# Mutations in a minibinder against a Rhizobium smilacinae immunity protein 40 domain

Target, from the immunity protein 40 domain-containing protein: MMRQRLLRDSKMIIAWSAEIDAILSIGRPLFPEHRNWALSRPEALSALAELRKRGIGVLGGDLLVFQSGRFEHTYDNWHCDPVEHERNDVFVNRSINAAIGYVEAYPEGESPPFFVIVPLRTPCA

Starting binder: QSKLATITLKVNGENIITYPIFLPGEPYASLGEIKENALELIKKYGLPVEIEFKGLGEYRSKFVKNKEEIDEFLKELREVFTEKIKELKAEVQ

The two are predicted to dock like this:
């Protein structure tokens, strides 16, 4: 069984990262070369559910508002760091719960909020 | 939209990799990659790597030669970045 060696290969990291992009690209692209998408609240919650299902954790995210035809920084953000020796499945559950909590709690303003999710793109610590 | 900051890895005074930062949350992903690439460069060249941070009215630079020095300096940069983002947030509110 060569499965663990394949996870260390750059081809496996590329496949992991491509799967993340497939989940997040339901949003609006912001900086395509940096693989960032602005997600409405329902899109963000849907993406977070799929990331949890695929075992992908979330390091944090950003809050934008769509105003006058463009996305504007609120500078609101959150983060969730892996803890030393934390198992990936534990980090996934903890970080996705934190992200869902943030996204659900963020207030509606005059302009709709949009979320940028910053995923963990390296599957092992 | 314009970048908030850049982090650059340098060897022998040459810019090797530049990481533009467009969003407040971006450094959390970038710092992991920066750490891995800095370690690779130290191994490849057998020389210290300079990590340079520019942006948000700050300039910070340090030569790092091992994992511990990289971790320590990236932690400092993260703290500086977070502090500056809080200032910007206060200005727009």
């Amino acid at each position: 069984m060569m499965r663990q060696r394949l996870l260390r290969d750059s081809k496996m990291i590329i496949a992991w990262s491509a799967e993340i992009d497939a989940i997040l690209s339901i949003g609006r692209p912001l900086f395509p070369e940096h693989r960032n998408w602005a997600l409405s609240r329902p899109e963000a919650l849907s993406a977070l559910a799929e990331l949890r299902k695929r075992g992908i954790g979330v390091l944090g995210g950003d809050l934008l508002v769509f105003q006058s035809g463009r996305f504007e920084h609120t500078y609101d953000n959150w983060h969730c760091d892996p803890v030393e020796h934390e198992r990936n499945d534990v980090f996934v559950n903890r970080s996705i719960n934190a992200a869902i909590g943030y996204v659900e709690a963020y207030p509606e303003g005059e302009s709709p909020p949009f979320f940028v999710i910053v995923p963990l793109r390296t599957p092992c610590a | 939209q314009s970048k908030l900051a850049t982090i650059t890895l340098k060897v022998n005074g040459e810019n090797i990799i530049t990481y533009p930062i467009f969003l407040p949350g971006e450094p959390y992903a970038s710092l992991g990659e920066i750490k891995e690439n800095a370690l690779e460069l130290i191994k490849k060249y057998g020389l210290p790597v300079e990590i340079e941070f520019k942006g948000l009215g700050e300039y910070r630079s340090k030569f790092v030669k091992n994992k511990e020095e990289i971790d320590e300096f990236l932690k400092e940069l993260r703290e500086v970045f977070t502090e500056k983002i809080k200032e910007l947030k206060a200005e727009v509110q």

The starting binder set a loop and the beginning of its first helix against target Phe31, His34, Asp62, His73 and Val116. Its second helix ran past target Tyr75, Asp76 and Asp81. All structures and binding outcomes here were computed, not measured. Mutations were made in the binder, each candidate starting from the best design so far.

## Leucine 23 to tyrosine, glutamate 26 to tyrosine

With Tyr23 and Tyr26 in place, predicted binding fell sharply, and no reliable complex emerged. Leu23 had nestled among target Phe31, Asn36, His73 and Val116, while Glu26 only grazed the surface. Two large rings may have crowded this region.

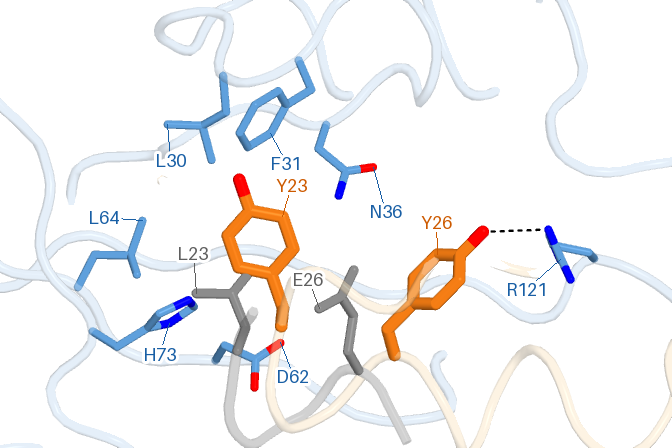
Mutations to Tyr23 and Tyr26 near target Phe31, Asp62 and His73, with old side chains gray, new ones orange and target residues blue. Only one of the repeated predictions is pictured each time, with dashes for its possible hydrogen bonds; the discussion ignores those that don't recur across predictions.

## Leucine 88 to arginine

The modelled grip of the Arg88 candidate neither tightened nor loosened, and Leu88 was kept. Both second-helix side chains lay against target Tyr75, suggesting that arginine's hydrocarbon stem could stand in for leucine.

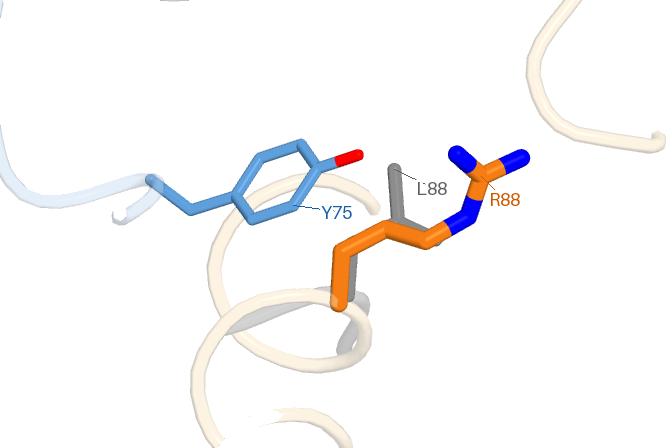
Leucine 88 to arginine beside target Tyr75.

## Tyrosine 28 to glutamate, isoleucine 85 to valine

Against the best design so far, Glu28 with Val85 likely lost heavily on predicted binding, with no dependable placement. Tyr28 in the first helix had rested on target His79, and Ile85 in the second on target Tyr75. Both replacements offered less packing surface, and glutamate may have been repelled by target Asp81.

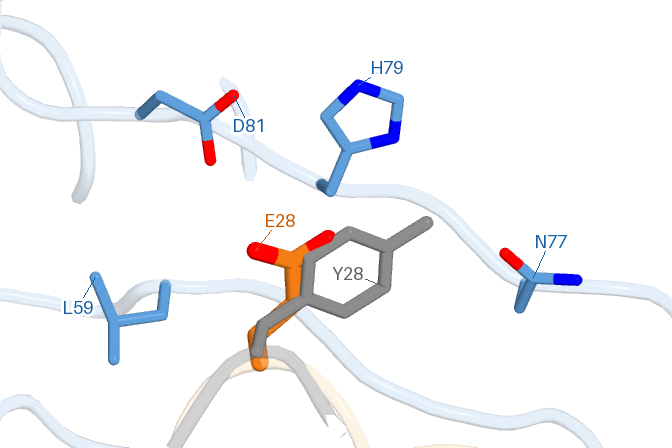
Tyrosine 28 to glutamate, overlaid on the earlier pose, near target His79 and Asp81.

## Arginine 78 to histidine, lysine 89 to histidine, valine 92 to phenylalanine

With His78, His89 and Phe92 in place, computed binding dropped steeply and the pose became uncertain. Arg78 and Lys89 had formed salt bridges with target Asp81 and Asp76, respectively, and Val92 had touched target Tyr75. Histidine, shorter and mostly uncharged, would probably sustain neither bridge.

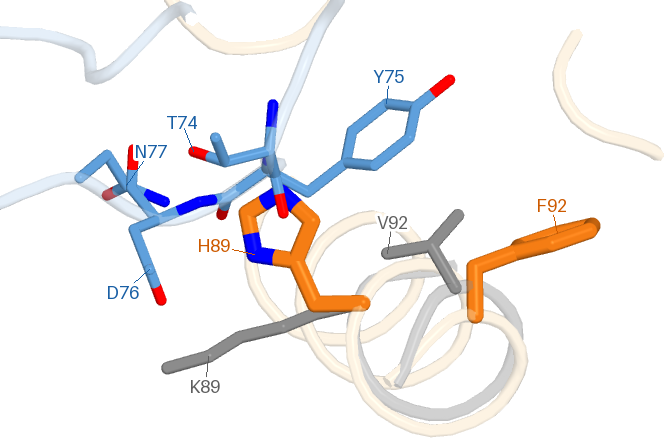
Mutations to His89 and Phe92, overlaid on the earlier pose, near target Tyr75 and Asp76.

## Glycine 25 to serine, glutamate 33 to isoleucine

The predicted grip of the Ser25 and Ile33 candidate tightened greatly, and both first-helix mutations were carried forward. Ser25 retained glycine's backbone hydrogen bond to target Asp62, added another through its hydroxyl and packed against target Gly61. Ile33 merely brushed target Ile14, where glutamate had had no steady partner. The binder shifted, and its Arg78 gained a hydrogen bond to target His79. The contacts pointed to serine, although it was not tested alone.

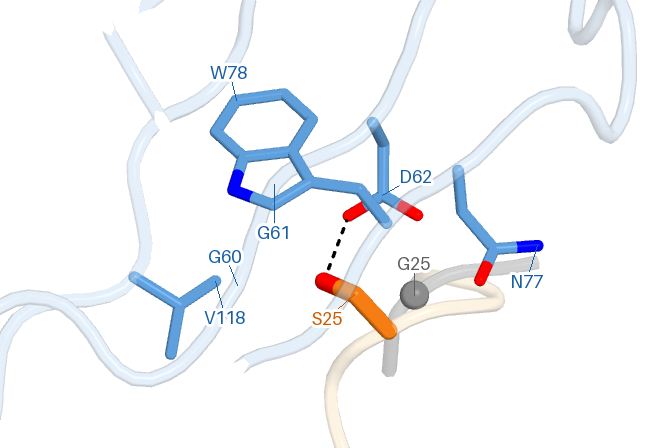
Glycine 25 to serine beside target Gly61 and Asp62.

## Proline 20 to isoleucine, lysine 89 to leucine

Compared with the new best design, Ile20 with Leu89 likely lost by a wide margin on predicted binding, and could not be placed reliably. Pro20, in the second strand, had scarcely reached target His34. Leucine could not reproduce the salt bridge from Lys89 to target Asp76, though replacing proline may also have loosened the backbone.

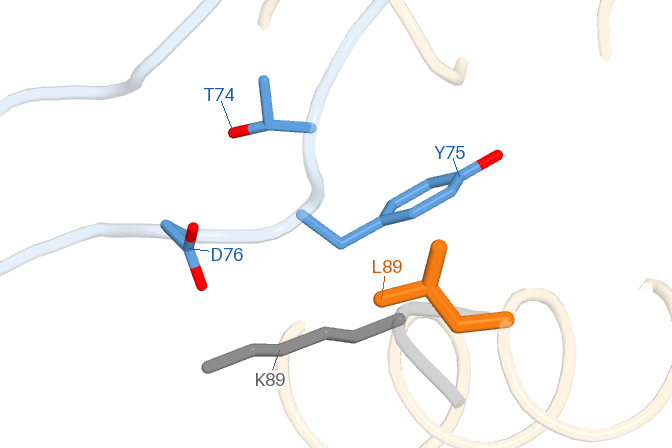
Lysine 89 to leucine near target Tyr75 and Asp76.

## Glutamine 1 to tryptophan, leucine 4 to valine, isoleucine 17 to valine

With Trp1, Val4 and Val17 in place, predicted binding fell substantially. Terminal Gln1 had by then no stable contact, whereas tryptophan covered target Leu30, Phe31, Leu64 and His73. Val4 lost leucine's faint contact with target His73 and Tyr75, and neither residue at position 17 held a partner. The contacts did not explain the loss; trimming two strand residues may have disturbed the binder's fold.

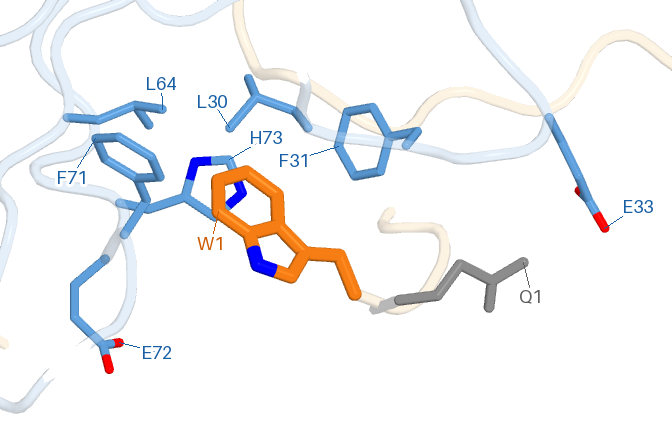
Glutamine 1 to tryptophan near target Leu30, Phe31, Leu64 and His73.

## Glutamine 1 to asparagine, leucine 23 to methionine, asparagine 37 to aspartate

The computed grip of the Asn1, Met23 and Asp37 candidate tightened, and all three were retained. In a shifted pose, Asn1 met target Phe31. Met23 exchanged leucine's contact with target Phe31 for Asn36 and His73, keeping target Asp62 and Val116. Asp37, in the first helix, lost a marginal contact with target Ile13. Flexible methionine plausibly fitted the pocket better, but its contribution was not isolated.

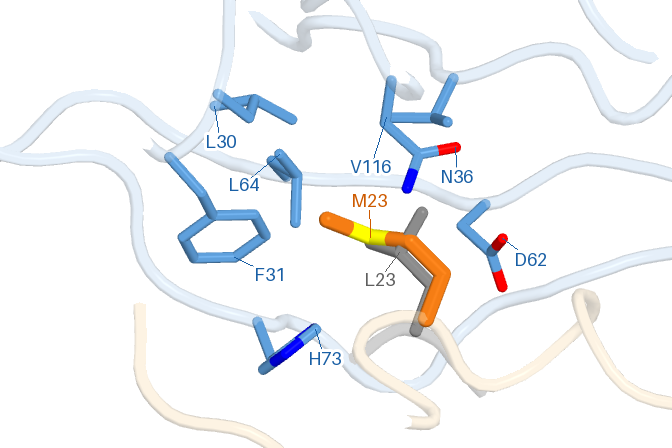
Leucine 23 to methionine among target Phe31, Asn36, Asp62, His73 and Val116.

## Asparagine 1 to glycine, methionine 23 to leucine

Against the best design so far, Gly1 with Leu23 likely lost badly on modelled binding. Glycine gave up the packing on target Phe31, and leucine touched target His34 instead of Asn36. The binder moved, breaking hydrogen bonds from its Glu26 to target Asn36 and its Arg78 to target His79. Either mutation could have been responsible.

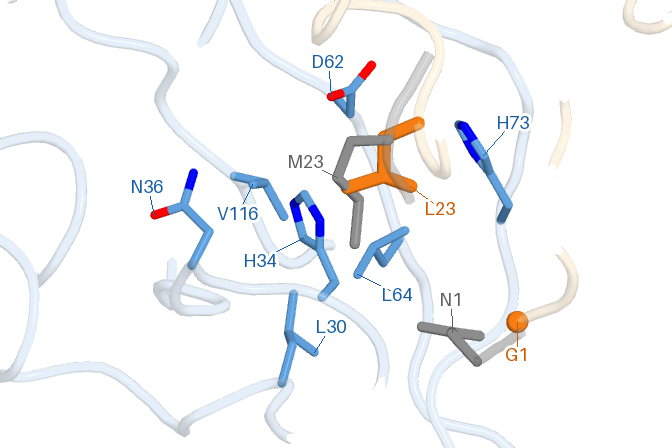
Mutations to Leu23 and Gly1, with target His34, Asn36, Asp62 and His73.

## Isoleucine 17 to alanine, threonine 18 to phenylalanine, methionine 23 to leucine

With Ala17, Phe18 and Leu23 in place, predicted binding fell steeply, leaving no trustworthy pose. Ile17 had come to rest on target Leu7, and Thr18 had skimmed target Lys11 and Met12. Reshaping this strand may have compounded the loss of Met23 from its pocket.

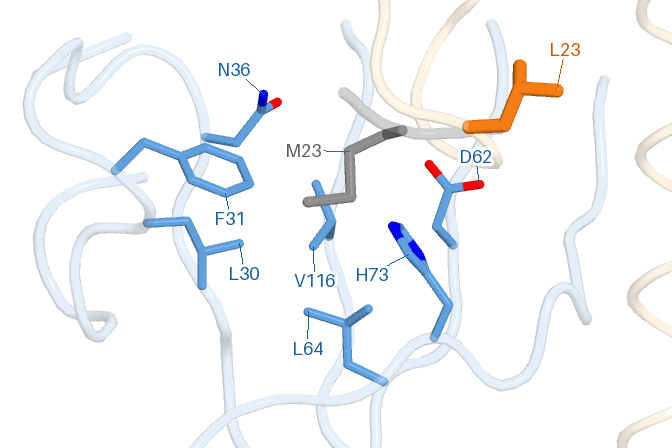
Methionine 23 to leucine, overlaid on the earlier pose, near target Asn36, His73 and Val116.

## Methionine 23 to leucine, tyrosine 28 to glycine

The modelled grip of the Leu23 and Gly28 candidate loosened greatly. The pose shifted, and leucine kept only target Asp62 and Val116 among methionine's partners. Glycine removed the ring that had lain on target His79 and may also have destabilized the first helix.

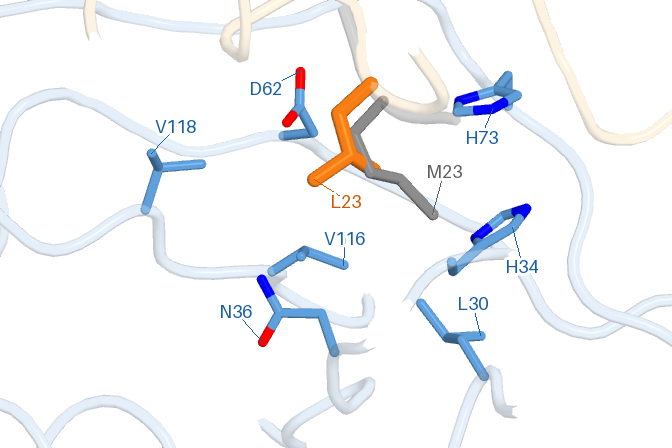
Methionine 23 to leucine near target Asp62, His73 and Val116.

## Isoleucine 17 to glutamate, alanine 29 to serine, glutamate 36 to proline

Against the best design so far, Glu17, Ser29 and Pro36 together likely lost heavily on predicted binding. The binder shifted, position 17 left target Leu7, position 29 left target Trp16, and position 36 lost a glancing contact with target Arg121. Polar replacements probably suited the two hydrophobic partners poorly, and proline may have distorted the first helix.

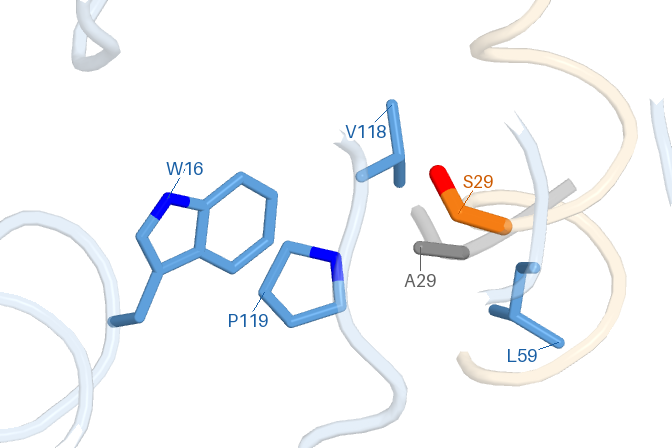
Alanine 29 to serine near target Trp16, Leu59 and Val118.

## Leucine 4 to valine, proline 20 to phenylalanine, leucine 41 to phenylalanine

With Val4, Phe20 and Phe41 in place, computed binding declined sharply. Pro20 had packed on target Met12 and made a backbone hydrogen bond to target Arg35; phenylalanine only grazed target Met2. Phe41, in the first helix, lost leucine's contact with target Leu7, and Val4 touched nothing consistently. The bulky rings may have caused the accompanying change in pose.

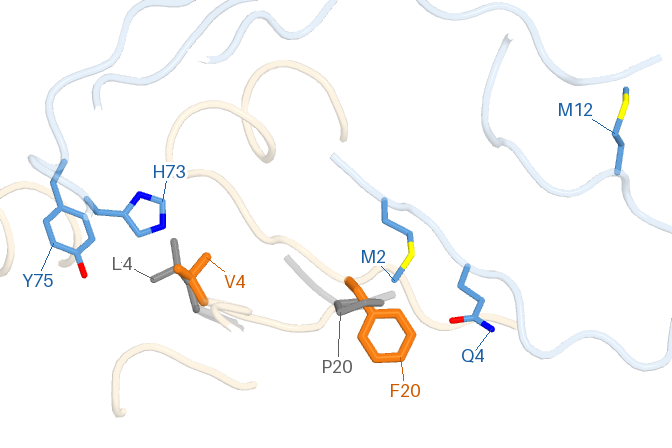
Mutations to Phe20 and Val4, with target Met2, Met12, His73 and Tyr75.

## Methionine 23 to isoleucine, lysine 89 to methionine

The predicted grip of the Ile23 and Met89 candidate loosened considerably. Ile23 contacted target His34 in place of Asn36, and neighboring Pro24 slipped off target Asp62 and Asn77. Met89 still lay on target Tyr75 but lacked the charge to pair with target Asp76. Both branching in the pocket and the missing salt bridge were plausible causes.

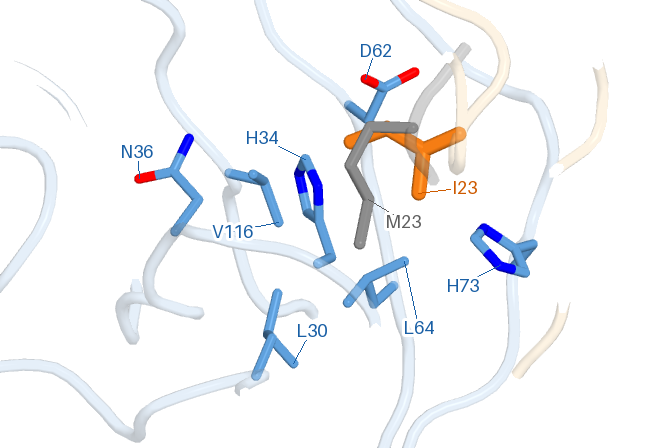
Methionine 23 to isoleucine near target His34, Asn36, Asp62 and His73.

## Leucine 4 to asparagine, isoleucine 16 to phenylalanine, isoleucine 33 to glutamate

Against the best design so far, Asn4, Phe16 and Glu33 together likely lost by a large margin on modelled binding. Phe16 turned a faint contact with target Leu7 into packing and formed a backbone hydrogen bond with target Lys11. Glu33 made a salt bridge with target Arg121, against which isoleucine had only rested. These gains left the result unexplained, although Asn4 lost leucine's light target contacts and binder Pro24 left target Asn77.

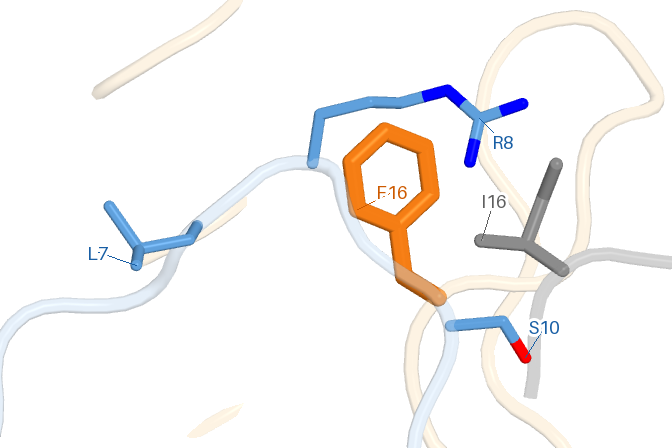
Isoleucine 16 to phenylalanine near target Leu7, Arg8 and Ser10.

## Isoleucine 33 to glutamate

With Glu33 alone in place, predicted binding rose, and the mutation was kept. The restored glutamate formed salt bridges with target Arg35 and Arg121, a positive patch that isoleucine could not complement. Binder Ile16 and Thr18 also gained backbone hydrogen bonds with target Lys11. This implicated Asn4, Phe16 or both in the preceding loss, and supported Ser25 as the source of the earlier gain.

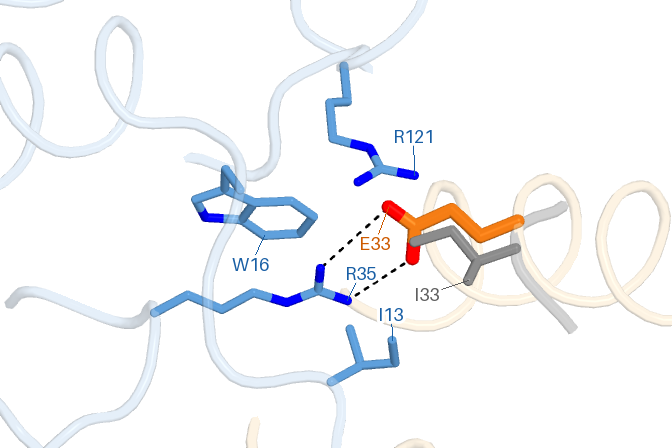
Isoleucine 33 to glutamate beside target Arg35 and Arg121.

## Arginine 78 to histidine, valine 92 to tyrosine

The computed grip of the His78 and Tyr92 candidate loosened drastically, with no credible complex. Arg78 had engaged both target His79 and Asp81, and Val92 had packed on target Tyr75. Histidine probably lacked the necessary reach and charge, though a ring at position 92 accompanied it in both tests.

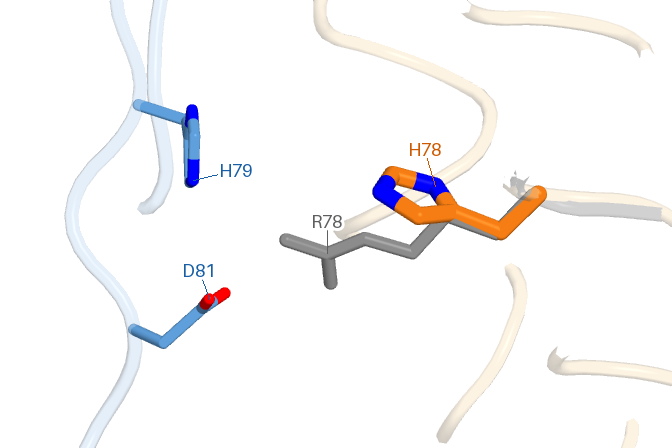
Arginine 78 to histidine, overlaid on the earlier pose, near target His79 and Asp81.

## Isoleucine 16 to glutamate

Against the best design so far, Glu16 likely tied on predicted binding, and Ile16 was retained. Glutamate preserved the backbone hydrogen bond with target Lys11 and added a salt bridge to target Arg8. An exposed charge pair may gain little over contact with water.

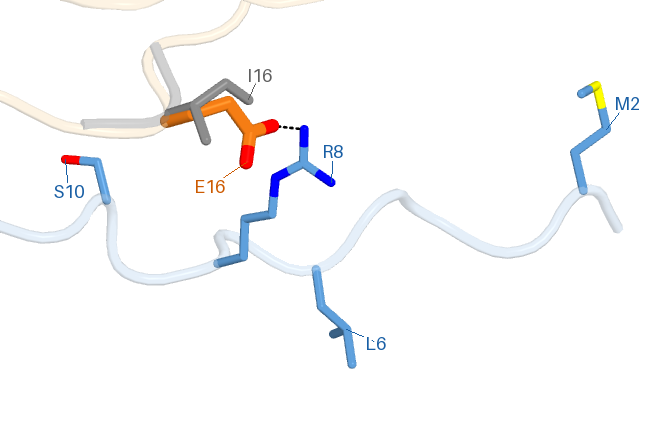
Isoleucine 16 to glutamate near target Arg8 and Ser10.

## The resulting design

The best design overall came from the single mutation of isoleucine 33 to glutamate: NSKLATITLKVNGENIITYPIFMPSEPYASLGEIKEDALELIKKYGLPVEIEFKGLGEYRSKFVKNKEEIDEFLKELREVFTEKIKELKAEVQ

It differed from the start at Asn1, Met23, Ser25 and Asp37. Its predicted binding was far stronger, and its interface was modelled with confidence.

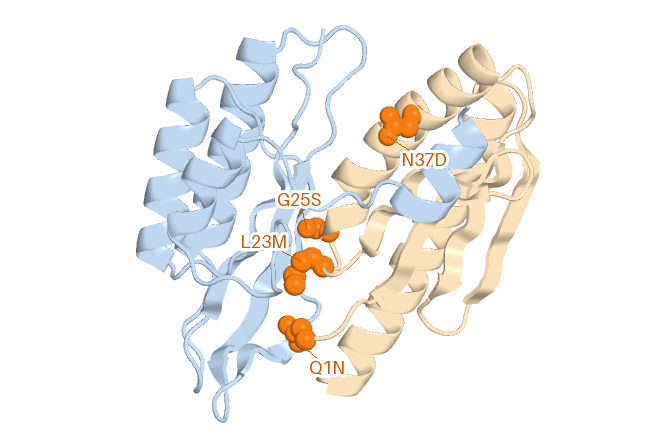
The final complex, with the target pale blue, the binder pale orange and side chains that differ from the start as orange spheres.

## What the predictions favored

At the center of the interface, the predictions favored flexible methionine at binder position 23, among target Leu30, Phe31, Asn36, Asp62, His73 and Val116. Beside it they favored Pro24 and a small hydrogen-bond donor, Ser25, facing target Gly61 and Asp62. Binder Tyr28 supplied a ring for target His79, and Ala29 a small nonpolar contact for target Trp16.

Around this center, they favored complementary charges: binder Glu33 for target Arg35 and Arg121, Arg78 for target Asp81, and Lys89 for target Asp76. Binder Ile85, Leu88 and Val92 covered target Tyr75, with arginine tolerated at position 88. The binder's second strand paired through its backbone with target Lys11 and Ile13, and tolerated glutamate at position 16.

The predictions argued against replacing Met23, removing the positive charges at positions 78 and 89, adding rings at position 92, or altering Leu4, Ile17, Pro20 or Tyr28. These cautions all came from combined mutations, so individual effects remained uncertain. Added contacts alone did not guarantee better predicted binding.